The target is an NYN domain-containing protein from Pseudonocardiaceae.

Target sequence: MIADDRTLLLDLENLGSATLKPRPLRARLETLLSAAGEHHHAIAAYAVTEGEPDPIVSVLAELRVAPLRVRPGPDAAELALLAHARHVHAEGGRIFLVGSADGRFADLAALGRVELLVWEGQPVATKLTDVVHATHRVPRPTCTPVEDPPTVHHAEPEPVSDPGASIAAARPPDHPRQALAGWVVTGLVGGFTVAVGQRLLDLLAPRRRR

Starting minibinder sequence: MTEADFAELERLLKTNAELTRKMRRATERYKAAGNDPEAKERFELRMEYLEDEFDDNAESLKFAIKRIEQEEREQ

Backbone model:
Amino acid sequence: MIADDRTLLLDLENLGSATLKPRPLRARLETLLSAAGEHHHAIAAYAVTEGEPDPIVSVLAELRVAPLRVRPGPDAAELALLAHARHVHAEGGRIFLVGSADGRFADLAALGRVELLVWEGQPVATKLTDVVHATHRVPRPTCTPVEDPPTVHHAEPEPVSDPGASIAAARPPDHPRQALAGWVVTGLVGGFTVAVGQRLLDLLAPRRRR
Amino acid sequence: MTEADFAELERLLKTNAELTRKMRRATERYKAAGNDPEAKERFELRMEYLEDEFDDNAESLKFAIKRIEQEEREQ
Repeated sequence: MIADDRTLLLDLENLGSATLKPRPLRARLETLLSAAGEHHHAIAAYAVTEGEPDPIVSVLAELRVAPLRVRPGPDAAELALLAHARHVHAEGGRIFLVGSADGRFADLAALGRVELLVWEGQPVATKLTDVVHATHRVPRPTCTPVEDPPTVHHAEPEPVSDPGASIAAARPPDHPRQALAGWVVTGLVGGFTVAVGQRLLDLLAPRRRR
Repeated sequence: MTEADFAELERLLKTNAELTRKMRRATERYKAAGNDPEAKERFELRMEYLEDEFDDNAESLKFAIKRIEQEEREQ
């Protein structure tokens, strides 16, 4: 390797849980590889549970991204990518493109130039933003929804005020927090996780009233 | 939280509710079709796309929450 060679390090779990499914992963990796431009090699870290199939390894192979599979554990993917980066540095590499927002990758600054690939809107740890030489904010590819055809059994268009909006449509609320609380309840019923719901409710709670 | 933070959270939560409605509607259409194999195949493809959009929106929501939490800590 030479000092101008660029190494792409991808932390798939930090880039979002949807990247661990084959179809969304392909779209996201194609976008990230395009944004990265020329590079010597690309390596992607992700956790694989022992004995379970790895549904994404063939997508990585098709895109010429080396899999770095780790056992599940705190920071396992980050530590494996950092170890690979130290090997690249020992071989003469000095330029790292990092697909992650995690502050542990600030350690790469000791190894050379660090450039960041993150999604638009993804919050980045301050420790990392303080040391990187460039940050590339990449639009996350989305599926454009195809509208449902109307059915004979449900020929009425659904009103703009759905059951969740019906709860919220009892406003105009006195405070934006009250309006959002209605939408949070709708989301809990409709399927986002209890952990996400709790964090939303914590953000909405009056700060000093607990 | 700023007015922009509230607006972003509201948009993401409304999108979440809309996607949930679409997934329920797709499920009911399939049940009404009596488990016809062609209807099953259309349902599975439709649900795959809706689940991907739901997951994308959930990720945007997680990003917004984390950003707002960081802002609140730095005050």

All structures and binding effects described here are computed predictions that only experiments could confirm.

Problem: What happens when the binder has tyrosine in place of Phe43 and alanine in place of Lys66?

Solution: This variant scores far above the start and becomes the best design so far. Phe43 has no stable partner, whereas tyrosine rests against the target's Pro149. Lys66 lies against target Pro123, while the shorter alanine only grazes Pro123 and Arg199. Aromatic rings pair well with proline, which may explain the gain, but either substitution could be responsible. Both carry forward.

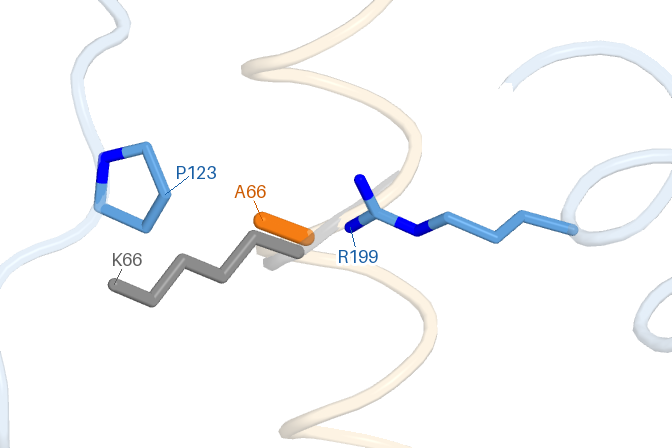
Alanine in place of Lys66 near target Pro123 and Arg199, with the old side chain gray, the new one orange and target residues blue. Each close-up shows one of several predicted models, with close polar atoms joined by dashes; the text counts only contacts that most of the models share.

Problem: How does the binder fare with tryptophan in place of Ala17 and aspartate in place of Ile65?

Solution: It scores far below the best design so far. Ala17 sits against target Trp183, but the bulky tryptophan meets target Asp162 instead, and the binder shifts. Ile65 nestles against the target's Arg199, Leu200 and Leu203, all of which aspartate loses. A short, charged side chain probably suits that largely greasy patch poorly.

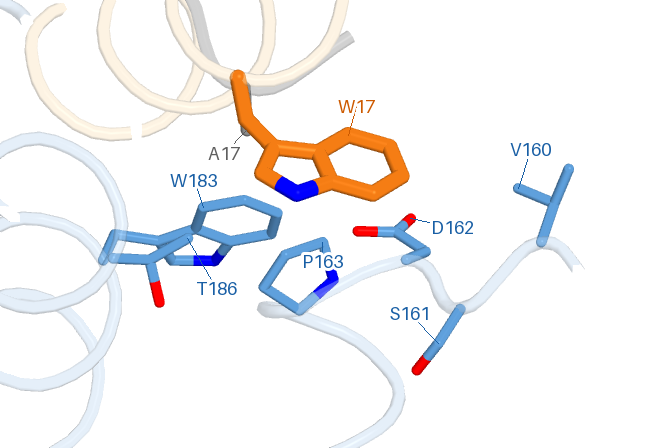
Tryptophan in place of Ala17, with target residues including Asp162 and Trp183.

Problem: What about glutamine in place of Lys14 and phenylalanine in place of Glu69?

Solution: The pair scores below the best design so far. Lys14 forms a salt bridge with target Asp162 and leans on Trp183, while Glu69 bridges to target Arg199 and touches Leu203. Neither neutral replacement holds a contact, and the binder moves. Losing complementary charges is a plausible cause.

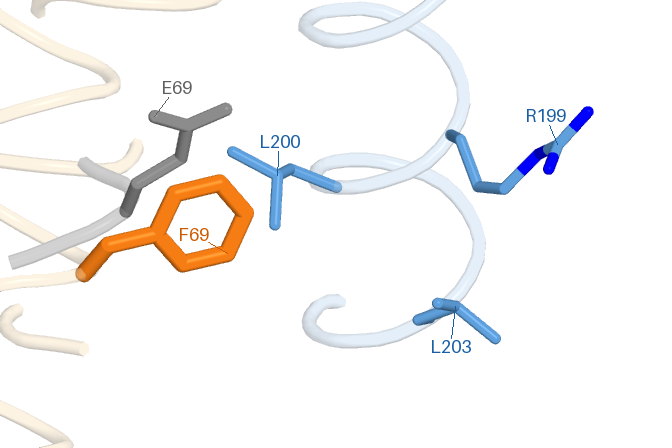
Phenylalanine in place of Glu69, beside target Arg199, Leu200 and Leu203.

Problem: What comes of asparagine in place of Arg25 and threonine in place of Phe63?

Solution: The result scores far below the best design so far. Arg25 pairs with target Asp148 and touches Pro157, and Phe63 spreads its ring across the target's Trp119, Gly121, Gln122 and Pro123. The variant cannot be placed reliably on the target, so its contacts are unknown. Asparagine lacks the charge for a salt bridge, and threonine is probably too small to stand in for the ring.

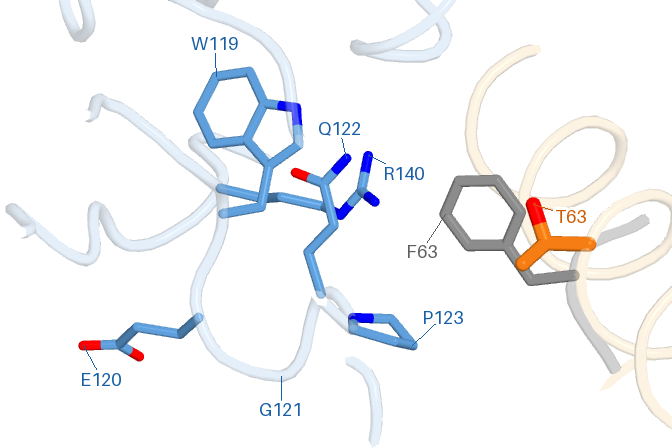
Threonine in place of Phe63, with target Trp119 through Pro123 and Arg140.

Problem: Where does the binder stand with phenylalanine in place of Tyr43 and glutamate in place of Leu45?

Solution: It scores below the best design so far. Returning to phenylalanine forfeits the contact with target Pro149, and glutamate gives up Leu45's light touch on target Val146. This fits a useful role for tyrosine, although the new charge at binder position 45 could also contribute.

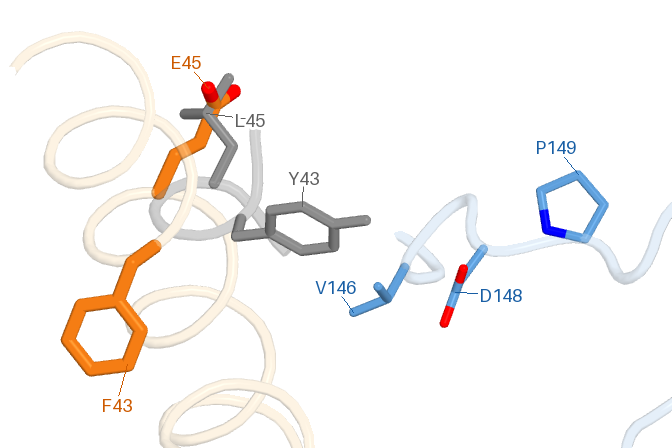
Phenylalanine in place of Tyr43 and glutamate in place of Leu45, near target Val146, Asp148 and Pro149.

Problem: What is the effect of phenylalanine in place of Arg46 and histidine in place of Glu74?

Solution: The variant scores about level with the best design so far, and neither substitution is kept. Arg46 runs along target Val146, Glu147 and Asp148 and hydrogen-bonds to the Val146 backbone. Phenylalanine loses that bond but covers the same stretch plus Pro149, perhaps an even trade. Histidine drops Glu74's faint contact with target Thr126.

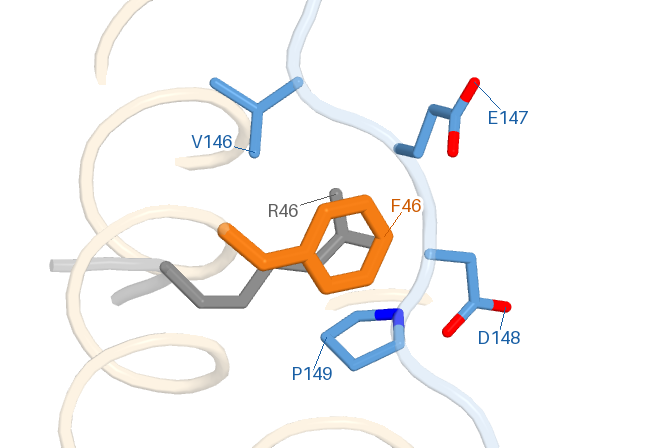
Phenylalanine in place of Arg46, alongside target Val146 through Pro149.

Problem: How do valine in place of Lys62 and tryptophan in place of Glu69 play out?

Solution: Together they score below the best design so far. Lys62 reaches target Val196, which the shorter valine does not, and tryptophan keeps neither Glu69's salt bridge to target Arg199 nor its contact with Leu203. The binder shifts as well. Both variants with an aromatic residue at position 69 lose ground, suggesting that glutamate fits better, though each includes another substitution.

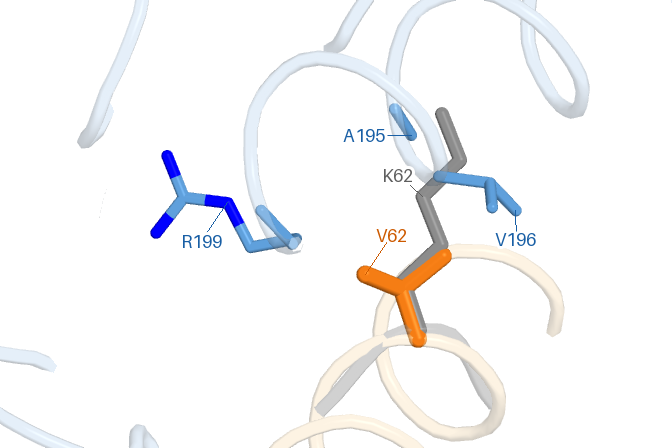
Valine in place of Lys62 near target Ala195, Val196 and Arg199, with the old binder overlaid on the new pose.

Problem: What if the binder carries arginine in place of both Glu10 and Lys14?

Solution: This version scores below the best design so far. Position 10 still touches target Leu180, and position 14 still touches target Trp183. Replacing Glu10 removes a like charge near target Asp162, but Arg14 does not reproduce lysine's salt bridge to that residue. Binder Thr20 also loses its hydrogen bond to the backbone of target Gly190. These contacts do not single out a cause.

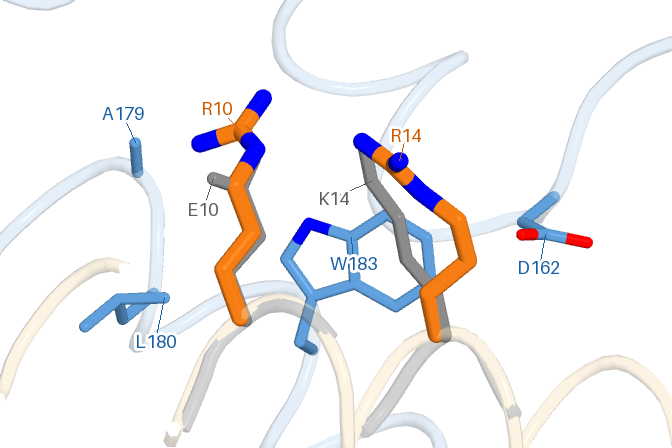
Arginine in place of Glu10 and Lys14, with target Asp162, Ala179, Leu180 and Trp183.

Problem: What follows from isoleucine in place of Glu53 and phenylalanine in place of Arg67?

Solution: The combination scores far below the best design so far. Isoleucine makes fuller contact with target Cys143 than Glu53 does, while phenylalanine only skims target Pro123, where Arg67 sits snugly. Elsewhere, binder Arg29 loses its salt bridge to target Asp148. Closer packing at one spot apparently fails to offset the other changes.

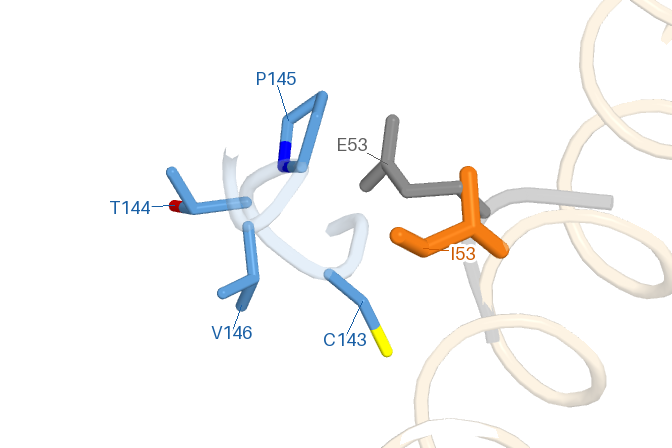
Isoleucine in place of Glu53, next to target Cys143 through Val146.

Problem: How does the design respond to arginine in place of Tyr43 and serine in place of Gln70?

Solution: It scores below the best design so far. Arginine finds no lasting partner where tyrosine meets target Pro149. Serine loses Gln70's hydrogen bond to target Thr126, probably because it is too short to span the gap. Either loss could matter.

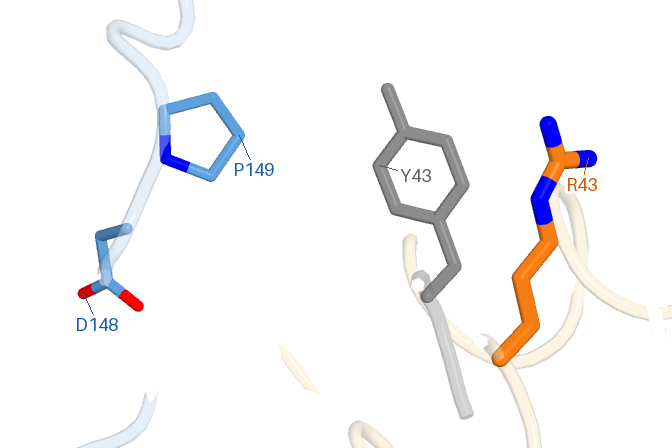
Arginine in place of Tyr43, near target Asp148 and Pro149.

Problem: What happens with leucine in place of Phe6 and isoleucine in place of Asp56?

Solution: This variant scores above the best design so far and replaces it, so both substitutions carry forward. Phe6 touches the target's His175, Pro176, Arg177 and Leu180, of which leucine keeps only Leu180. Isoleucine loses Asp56's salt bridge to target Arg140 but retains the hydrogen bond to it, which comes from the binder's backbone and needs no particular side chain. The contacts become sparser, so they do not explain the gain.

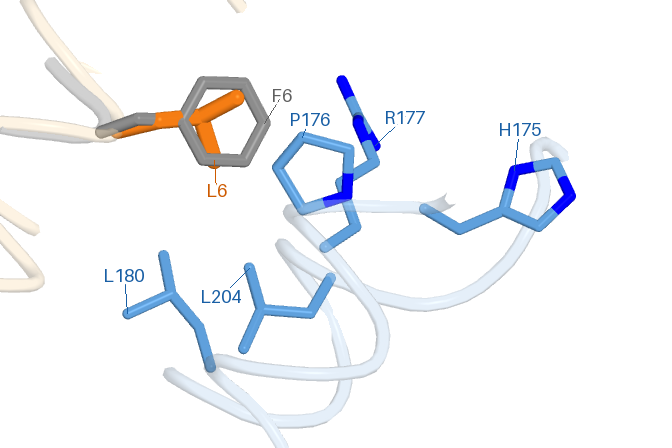
Leucine in place of Phe6, with target His175, Pro176, Arg177, Leu180 and Leu204.

Problem: What about aspartate in place of Glu48 and arginine in place of Glu53?

Solution: The pair scores below the new best design so far. Glu48 brushes target Arg23, and aspartate brushes target Lys21 instead. Arginine loses Glu53's slight contact with target Cys143. Such marginal contacts explain little, though a positive charge may be unwelcome on a stretch of binder helix that faces the target's Lys21 and Arg23.

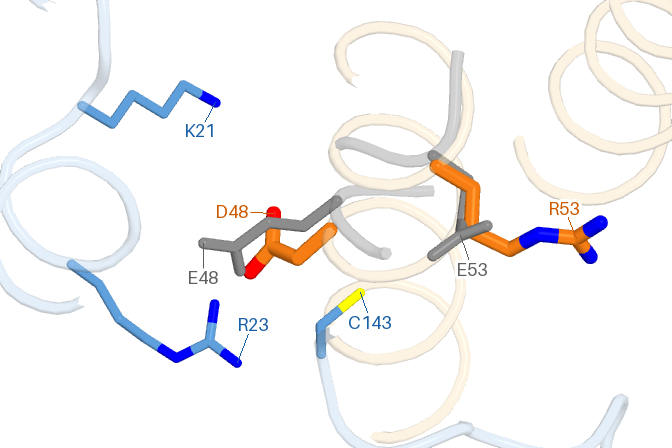
Aspartate in place of Glu48 and arginine in place of Glu53, near target Lys21, Arg23 and Cys143.

Problem: Where do phenylalanine in place of Leu6 and arginine in place of Glu53 leave the binder?

Solution: It scores far below the best design so far. Phenylalanine regains target Pro176 and Arg177, while Arg53 again has no stable partner, and neighbouring binder Asp52 loses its salt bridge to target Arg23. Arg53 is a reasonable suspect, since both variants containing it fall short. The steeper drop here hints that leucine also suits position 6 better, despite touching less of the target.

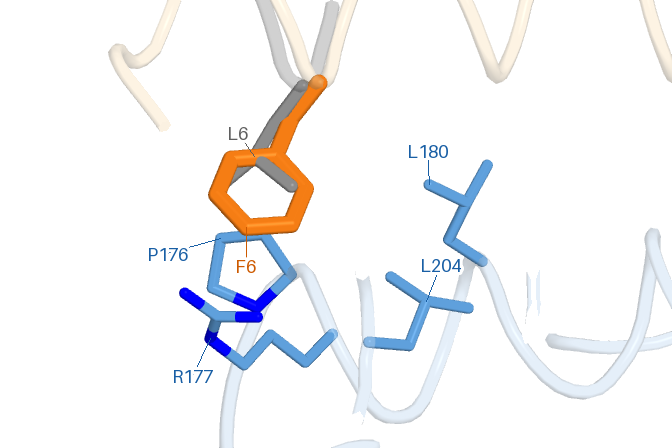
Phenylalanine in place of Leu6, with target Pro176, Arg177, Leu180 and Leu204.

Problem: What is the effect of aspartate in place of Glu48 and glutamate in place of Ile56?

Solution: The result scores below the best design so far. Aspartate loses Glu48's glancing contact with target Arg23. Glutamate keeps the backbone hydrogen bond to target Arg140 without adding a salt bridge, and binder Phe63 loses touch with that arginine. Position 56 may prefer isoleucine to an acid, but Asp48 also appears only in lower-scoring variants.

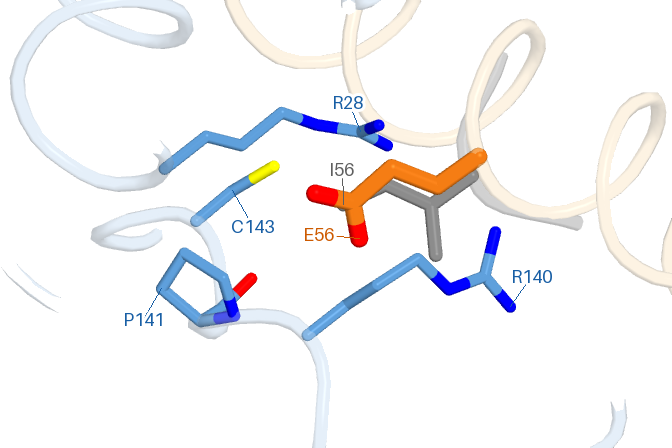
Glutamate in place of Ile56, beside target Arg28, Arg140, Pro141 and Cys143.

Problem: How does the binder fare with tryptophan in place of both Lys14 and Glu53?

Solution: This variant scores far below the best design so far. Lys14 lies against target Trp183, and Glu53 just reaches target Cys143. With the tryptophans, no dependable bound arrangement emerges, so there are no new contacts to compare. The large rings may be hard to accommodate, or the lost charges may matter.

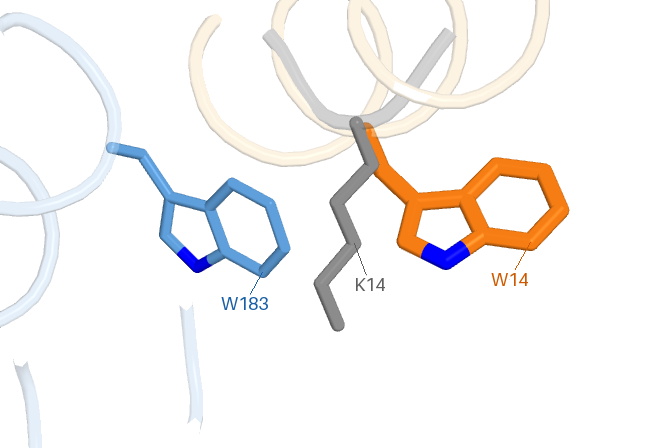
Tryptophan in place of Lys14 near target Trp183, with the variant overlaid on the earlier design's pose.

The best design overall has leucine in place of Phe6, tyrosine in place of Phe43, isoleucine in place of Asp56 and alanine in place of Lys66. It scores far above the start, and its interface is predicted with confidence.

Final sequence: MTEADLAELERLLKTNAELTRKMRRATERYKAAGNDPEAKERYELRMEYLEDEFDINAESLKFAIARIEQEEREQ

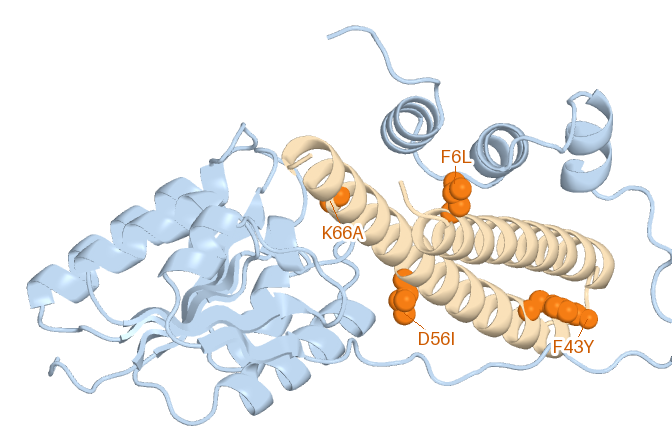
The whole final complex, with the target pale blue, the binder pale orange and side chains that differ from the start as orange spheres.

The predictions favor a binder that covers the target's nonpolar surfaces with hydrophobic side chains. On the binder's first helix, Leu6 meets target Leu180, while Leu13, the small Ala17 and the long Lys14 meet target Trp183. On the second, Leu61, Ile65 and Ile68 cover the patch around target Leu200 and Leu203. Aromatic rings suit the proline-bearing loops, with binder Tyr43 at target Pro149, binder Tyr49 along target Cys143 to Val146, and binder Phe63 beside target Trp119 and Pro123.

Around these patches, the predictions favor complementary charges. Binder Asp52, Asp55 and Glu59 face the target's Lys21, Arg23, Arg28 and Arg140, and binder Glu69 and Glu72 pair with target Arg199 and Arg207. Binder Arg25 and Arg29 engage target Asp148, while the binder's neutral Gln70 hydrogen-bonds to target Thr126. Ile56 and Ala66 belong to the favored binder too, although their contacts do not show why.

Because every substitution comes with a partner, lessons about single positions remain inferences. Within that limit, the predictions favor avoiding a small residue at binder position 63, an acid at 65, aromatics at 69, bulk at 17, and the tested replacements for Lys14, Tyr43 and Glu53. Extra contact at one position is no guarantee of stronger predicted binding.